# Reading a Binder Interface on SpaK

The target is SpaK, a chaperone of the bacterial type III secretion system. The binder is a small helical protein of 82 residues. The site poses a mixed chemical problem: a greasy helical groove lies beside a loop with an exposed tryptophan and open backbone polar groups, and acidic residues line one edge. A binder must fill the groove, cover the ring, satisfy the backbone and respect the charge.

Target sequence: MQYIDIATLVKDALLSGGCAADMIGDLDSHSTIALDFNWSPTIYVGRRDDDIWLWSRLCEYHENSVDLHAASLLKEMMKKLSWVRNDHLCFNEDQGYLELRGLVALSALEDGEKFREALEGFLERADTFRALLK
Starting binder sequence: MSIDEKIKELYERFKKTFPGGRLAFDFALSNLKPDKEGLKKFLEEMLGYLEDEVRQKRPKGSKEEAEKIIELFKEIIKELSQ

The predicted pose of the binder on its target:
Amino acid sequence: MQYIDIATLVKDALLSGGCAADMIGDLDSHSTIALDFNWSPTIYVGRRDDDIWLWSRLCEYHENSVDLHAASLLKEMMKKLSWVRNDHLCFNEDQGYLELRGLVALSALEDGEKFREALEGFLERADTFRALLK
Amino acid sequence: MSIDEKIKELYERFKKTFPGGRLAFDFALSNLKPDKEGLKKFLEEMLGYLEDEVRQKRPKGSKEEAEKIIELFKEIIKELSQ
Repeated sequence: MQYIDIATLVKDALLSGGCAADMIGDLDSHSTIALDFNWSPTIYVGRRDDDIWLWSRLCEYHENSVDLHAASLLKEMMKKLSWVRNDHLCFNEDQGYLELRGLVALSALEDGEKFREALEGFLERADTFRALLK
Repeated sequence: MSIDEKIKELYERFKKTFPGGRLAFDFALSNLKPDKEGLKKFLEEMLGYLEDEVRQKRPKGSKEEAEKIIELFKEIIKELSQ
């Protein structure tokens, strides 16, 4: 699997979830796609070489909030996820934001339905981490 | 309660019961930004998808909750028809 067309994969994921083709606008296949939602954080889908990454900004980074919830955050990060390479998402701090990031497992890139499951899983994990940080 | 508030409440129940539809629901509303007629058409199309998911026994949780969600879709579609 040398090349992944991210726009096609995202379109197929949306179709597999019941989004009719006429509800999906044109997605341009750049190195990064932003999926904007009404009620969920933006998911960024990016390709670097052959790797596909997901990431979102969970919230503003506040060291005291992270310190207060560190044990809970760590325990939740320990959950194994089959759609993430090496099982685990990770945290990052960038430009004052706490980010959730994940390297998508090759098995989750096989078709739109598997990629939809990865995107849904990512949203669920983002919901969980955001709730812990409140 | 406004239509927007009803849609948000529907989404919160929907995302738990129809796992395959969360991405499409949230994404499509964000990107289409429909007017009243467009929103009605979107909900009608999603309703068809949901009824098929129930026929194929794909919803999570109880069948009663899935049927309640479908009822809420129909109530909102009816309201948009007035």

On the target, L14, L35, F37, L119 and L123 supply much of the grease, M23 and the glycines G17 and G18 lie at another side, W39 is the exposed ring, and E120, E124 and D127 carry the negative charge. Every structure here was modelled and every binding outcome was inferred from those models; nothing was measured in a laboratory.

The starting design is the first baseline. Each mutant is compared with the baseline of the moment and replaces it only if predicted to bind better.

## 1. Positions 8, 15, 22 and 26

The edits were K to T at position 8, K to Y at position 15, R to E at position 22 and D to E at position 26. In the baseline, K8 lay against the target's W39, and K15 formed a salt bridge with D127. R22 also paired with D127, hydrogen-bonded to S40 and touched L123. D26 hydrogen-bonded to S40 and the backbone of N38, W39 and S40.

For this binder, the four edits together were predicted to hinder binding severely, so the baseline stayed. The model could not place the new side chains reliably, leaving no contacts to read. One likely factor is charge: two positive partners of D127 were gone, and E22 brought a negative one instead.

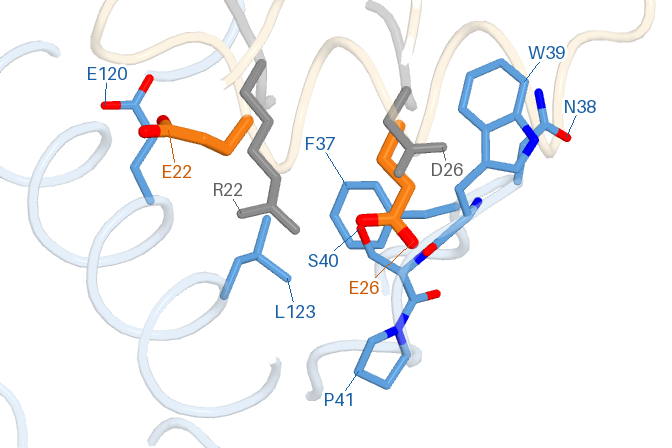
Close-up of R to E at position 22 and D to E at position 26, laid onto the earlier design's pose, with old side chains gray, new ones orange and the target's F37, N38, W39, S40, P41, E120 and L123 blue. Here and below, any dashes link polar atoms that lie close in one sampled model; the text goes by what most predictions agree on, which may be fewer bonds.

## 2. Positions 27 and 30

The edits were F to Y at position 27 and S to N at position 30. F27 packed against the target's L14, L35 and F37. S30 hydrogen-bonded to the backbone of D36 and touched F37 and N38.

The predicted binding call for the pair was improved relative to the baseline, and both edits were carried forward. Y27 kept its greasy contacts, added I24 and hydrogen-bonded to the backbone of G25. N30 repeated the contacts of S30. Tyrosine's hydroxyl offers a polar contact that phenylalanine cannot, but the pair was tested together, so neither edit can claim the gain.

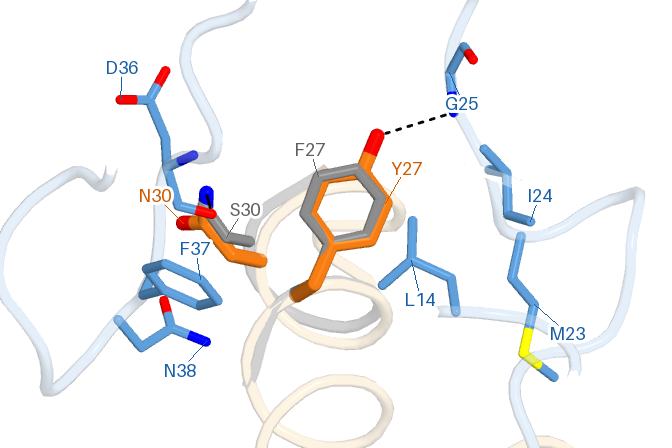
Close-up of F to Y at position 27 and S to N at position 30, with the target's L14, M23, I24, G25, D36, F37 and N38.

## 3. Positions 25 and 27

The edits were F to I at position 25 and Y to M at position 27. F25 packed on the target's W39, while Y27 had the contacts just described.

The mutant's predicted grip on the target was far looser than before, and the baseline stayed. I25 held no lasting contact with the target, and M27 kept only L14 and F37. The binder's I7 also came away from W39. Losing an aromatic ring opposite W39 probably hurt, though the share due to each edit is unknown.

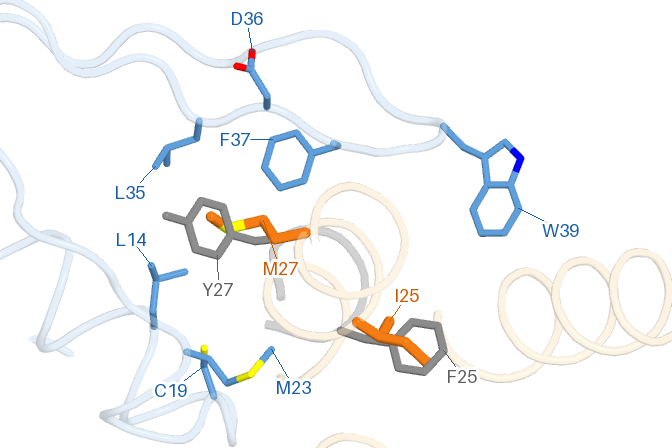
Close-up of F to I at position 25 and Y to M at position 27, with the target's L14, C19, M23, L35, D36, F37 and W39.

## 4. Position 29

The single edit was L to I at position 29. L29 packed on the target's W39.

If you make this edit in this binder, predicted binding goes up, so I29 joined the baseline. The new side chain touched N38 as well as W39. Nearby, the binder's D26 gained a backbone-to-backbone hydrogen bond with N38, while N31 lost its hydrogen bond to the backbone of M23. Isoleucine is as greasy as leucine but differently branched, which may suit this spot better.

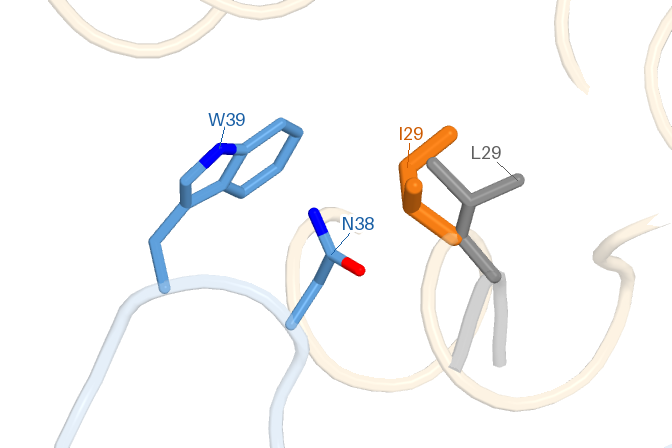
Close-up of L to I at position 29, with the target's N38 and W39.

## 5. Positions 8 and 15

The edits were K to Y at position 8 and K to E at position 15. K8 still lay on the target's W39, and K15 still paired with D127.

Together the edits probably impair binding, by a large margin in the prediction, and the baseline was kept. Neither new side chain had a trustworthy position. E15 would set a negative charge where a positive one had met D127, a plausible source of repulsion; the effect of Y8 cannot be separated from it.

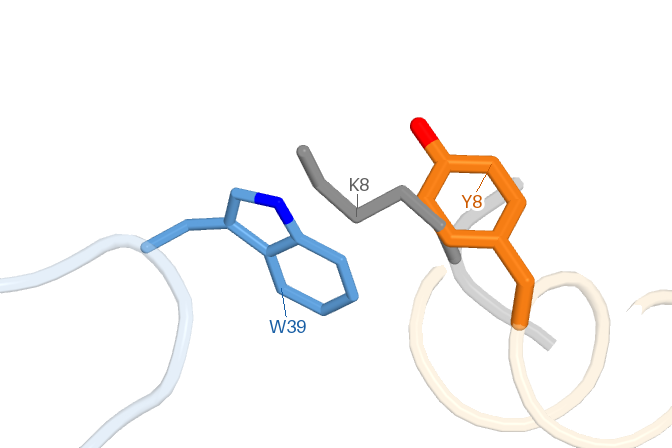
Close-up of K to Y at position 8, with the target's W39.

## 6. Positions 22, 23, 27 and 32

The edits were R to Y at position 22, L to V at position 23, Y to N at position 27 and L to Y at position 32. R22 held S40, L123 and D127 of the target. L23 packed among L14, F37, R116, L119 and E120, and its backbone hydrogen-bonded to E120. Y27 sat on L14, L35 and F37, and L32 only grazed M23.

Carrying these four edits, the binder was predicted to bind far worse than the baseline, which stayed. Y22 found E120 and L123 but lost S40 and D127. V23 lost L14 and R116, N27 kept only F37 while hydrogen-bonding to the backbone of D36, and Y32 packed more fully on M23. The likely cost is lost charge pairing and lost greasy bulk, in unknown proportions.

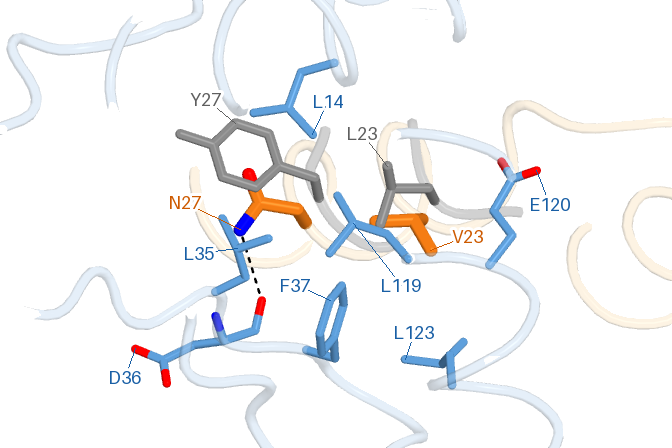
Close-up of L to V at position 23 and Y to N at position 27, with the target's L14, L35, D36, F37, L119, E120 and L123.

## 7. Positions 8, 24, 26 and 27

The edits were K to R at position 8, A to Q at position 24, D to E at position 26 and Y to F at position 27. K8 touched the target's W39, and A24 touched G17 and G18. D26 held N38, W39 and S40 through hydrogen bonds, and Y27 packed on L14, L35 and F37.

For this binder, the combination was predicted to hinder binding strongly; the baseline was unchanged. R8 kept W39. Q24 reached the backbone of A13 and touched G17, C19 and R116. E26 kept W39 and S40 but lost its hydrogen bonds to N38, and F27 kept only L14. Glutamate has aspartate's charge on a longer chain, so length may matter at position 26, but no edit was isolated.

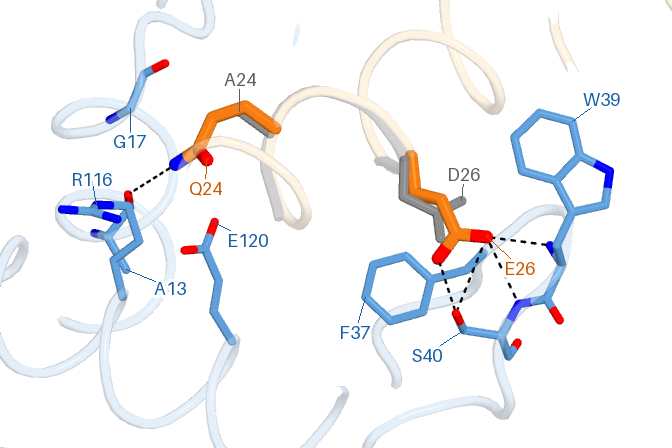
Close-up of A to Q at position 24 and D to E at position 26, with the target's A13, G17, F37, W39, S40, R116 and E120.

## 8. Position 26

The single edit was D to N at position 26, where D26 made the hydrogen bonds to N38, W39 and S40 listed above.

The predicted binding call was weakened relative to the baseline, so D26 stayed. N26 kept most of the contacts but lost the backbone of S40. Elsewhere, the binder's Y11 let go of S40 and K15 let go of D127. Asparagine is close to aspartate in size but uncharged, so the negative charge itself probably helps here.

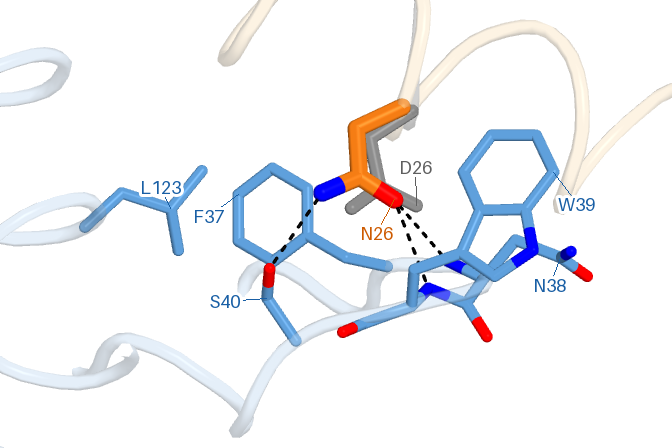
Close-up of D to N at position 26, with the target's F37, N38, W39, S40 and L123.

## 9. Position 65

The single edit was E to D at position 65, on the fourth helix. E65 had no lasting contact with the target.

The mutant's predicted grip was no tighter or looser than before, and the baseline kept E65. D65 made no lasting contact either. The edit kept the charge and lay away from the interface, so little change is unsurprising.

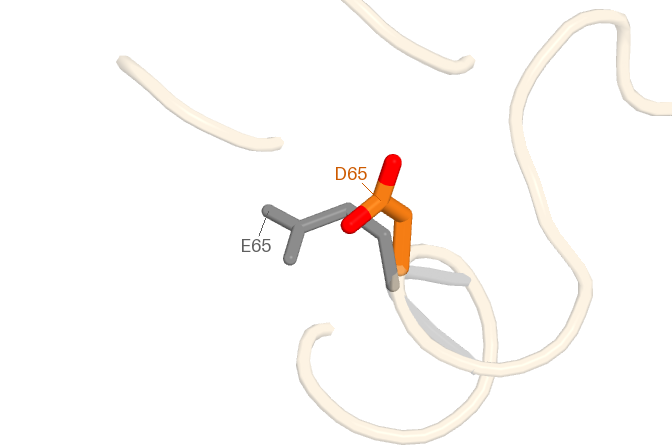
Close-up of E to D at position 65, where no target residue is close enough to be drawn.

## 10. Positions 8 and 23

The edits were K to W at position 8 and L to W at position 23. K8 lay on the target's W39; L23 was set among L14, F37, R116, L119 and E120.

If you make both edits in this binder, predicted binding goes down sharply, and the baseline stayed. The model settled on no dependable placement for either tryptophan. W23 is much bulkier than leucine and may not fit so enclosed a place, though W8 could share the blame.

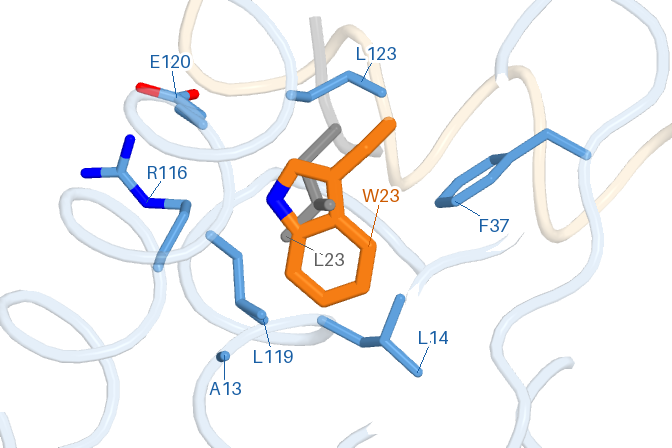
Close-up of L to W at position 23, with the target's A13, L14, F37, R116, L119, E120 and L123.

## 11. Positions 11, 21, 49 and 56

The edits were Y to F at position 11, G to L at position 21, Y to R at position 49 and Q to K at position 56. Y11 packed on the target's W39 and hydrogen-bonded to S40. G21 lightly brushed G17 and E120, while Y49 and Q56 had no lasting contact.

Together these edits probably improve binding, according to the prediction, and all four entered the baseline. F11 kept W39 but gave up S40. L21 brushed the same residues as before, and K56 touched nothing. R49 hydrogen-bonded to the backbone of S16 and packed on G17 and G18. That new contact is a reasonable candidate for the gain, but it was not tested alone.

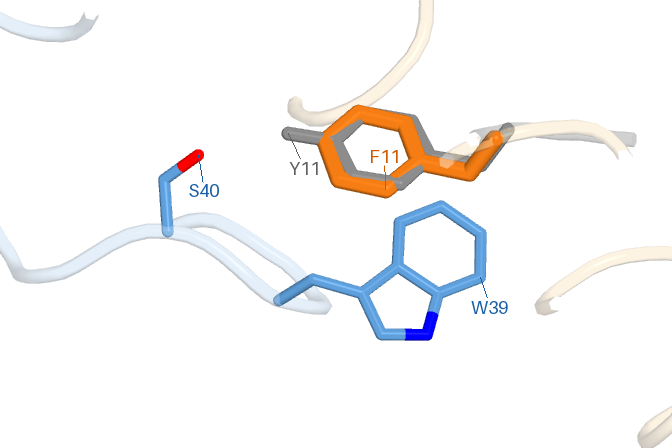
Close-up of Y to F at position 11, with the target's W39 and S40.

## 12. Position 27

The single edit was Y to R at position 27. In the new baseline, Y27 packed on the target's L14, C19, I24, L35 and F37.

Carrying R27, the binder was predicted to bind like the baseline, which kept Y27. R27 retained L14 and F37 and hydrogen-bonded to the backbone of D36. That polar contact may have offset the lost greasy ones.

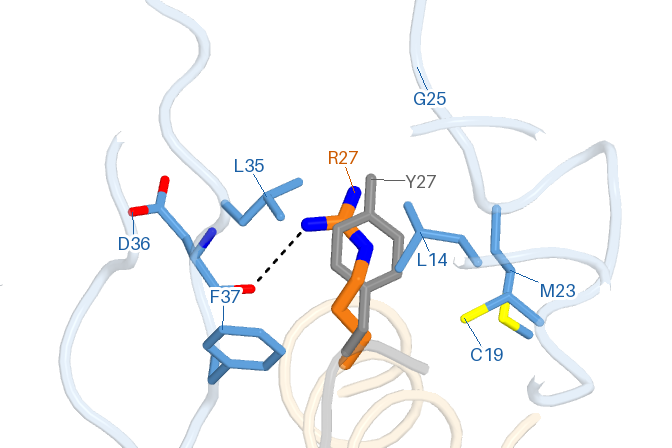
Close-up of Y to R at position 27, with the target's L14, C19, M23, G25, L35, D36 and F37.

## 13. Position 31

The single edit was N to K at position 31, where N31 made only glancing contact with the target's M23.

For this binder, the edit was predicted to be binding-neutral, and N31 stayed. K31 packed more fully on M23, as its longer chain allows, and the binder's Y27 touched M23 too. The contacts do not show why this brought no gain.

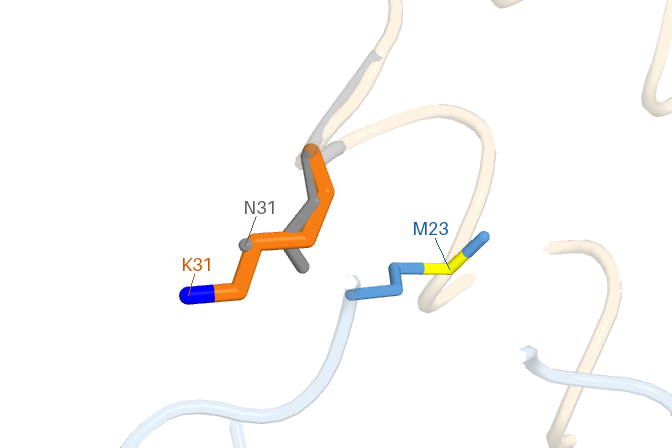
Close-up of N to K at position 31, with the target's M23.

## 14. Position 27

The single edit was Y to F at position 27, with Y27 packed as in mutant 12.

The predicted binding call was unchanged relative to the baseline, and Y27 stayed. F27 kept L14, C19, I24 and F37, swapping L35 for M23. The ring seems to do most of the work here, with the hydroxyl adding little in this background.

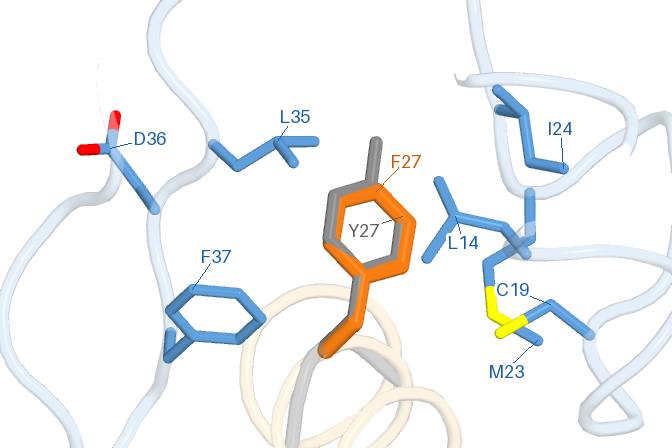
Close-up of Y to F at position 27, with the target's L14, C19, M23, I24, L35, D36 and F37.

## 15. Position 42

The single edit was F to L at position 42, on the third helix. F42 lightly met the target's G18 and M23.

The mutant's predicted grip was looser than before, so F42 stayed. L42 actually packed more firmly on M23, while the backbone of the binder's L23 lost its hydrogen bond to E120. The contacts alone do not settle the matter; leucine's smaller, non-aromatic side chain may fill the space less well.

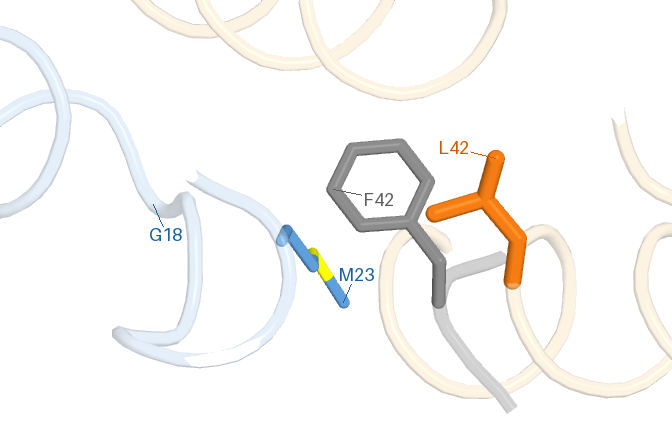
Close-up of F to L at position 42, with the target's G18 and M23.

## 16. Positions 24 and 29

The edits were A to L at position 24 and I to N at position 29. A24 packed on the target's G17 and G18, and I29 on N38 and W39.

If you make both edits in this binder, predicted binding goes down, and the baseline stood. L24 touched G18 and C19, while N29 made only slight contact with N38 and W39. A polar amide is probably a poorer partner for W39 than a greasy chain, but the effect of L24 is mixed in.

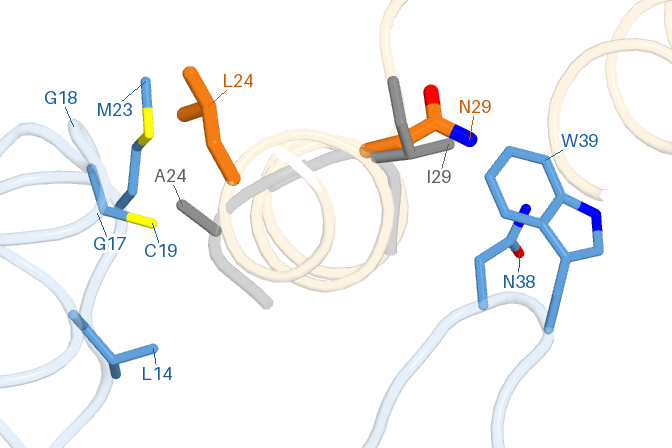
Close-up of A to L at position 24 and I to N at position 29, with the target's L14, G17, G18, C19, M23, N38 and W39.

## The final design

The overall best is the baseline set by mutant 11, carrying F11, L21, Y27, I29, N30, R49 and K56. It was predicted to bind far better than the starting design.

Final binder sequence: MSIDEKIKELFERFKKTFPGLRLAFDYAINNLKPDKEGLKKFLEEMLGRLEDEVRKKRPKGSKEEAEKIIELFKEIIKELSQ

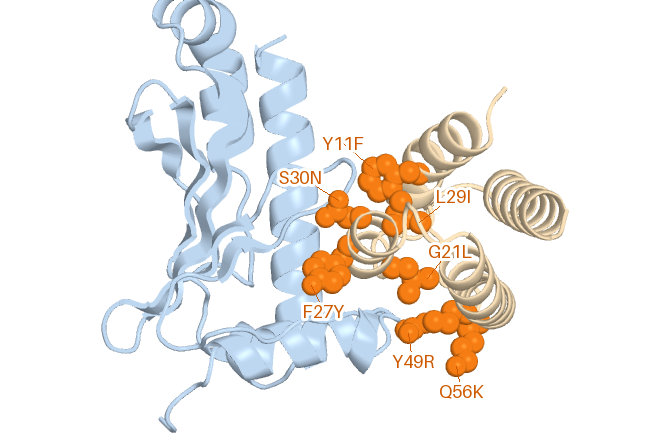
The whole final complex, with the target pale blue, the binder pale orange and the side chains that differ from the start shown as orange spheres.

## What this target wants from a binder

The predictions favor a negative, short side chain at binder position 26, facing the target's N38, W39 and S40. The uncharged asparagine was weaker on its own, and the longer glutamate appeared only in failing combinations.

Around the target's W39, they favor greasy contact: isoleucine at position 29, the one gain isolated to a single edit, and aromatic rings at 11 and 25, where the evidence is less direct. Lysine at position 8 also covers W39; every replacement there came in a failing group, so its own importance is unproven.

Near D127, positive charge at positions 15 and 22 is the safer choice. Avoid negative residues there, with the caution that those edits were never tested alone.

In the greasy groove, leucine at 23 is favored over the smaller valine and the larger tryptophan, again only from combinations. Position 27 is more forgiving: tyrosine, phenylalanine and arginine were predicted to be about equal in the final background. Phenylalanine at 42 is worth keeping, and arginine at 49 is promising beside G17 and G18. Small alanine at 24 is the cautious choice, since both larger replacements came in failing groups. Positions 31 and 65 tolerated the single edits tried, so they offer room for change but no predicted gain so far.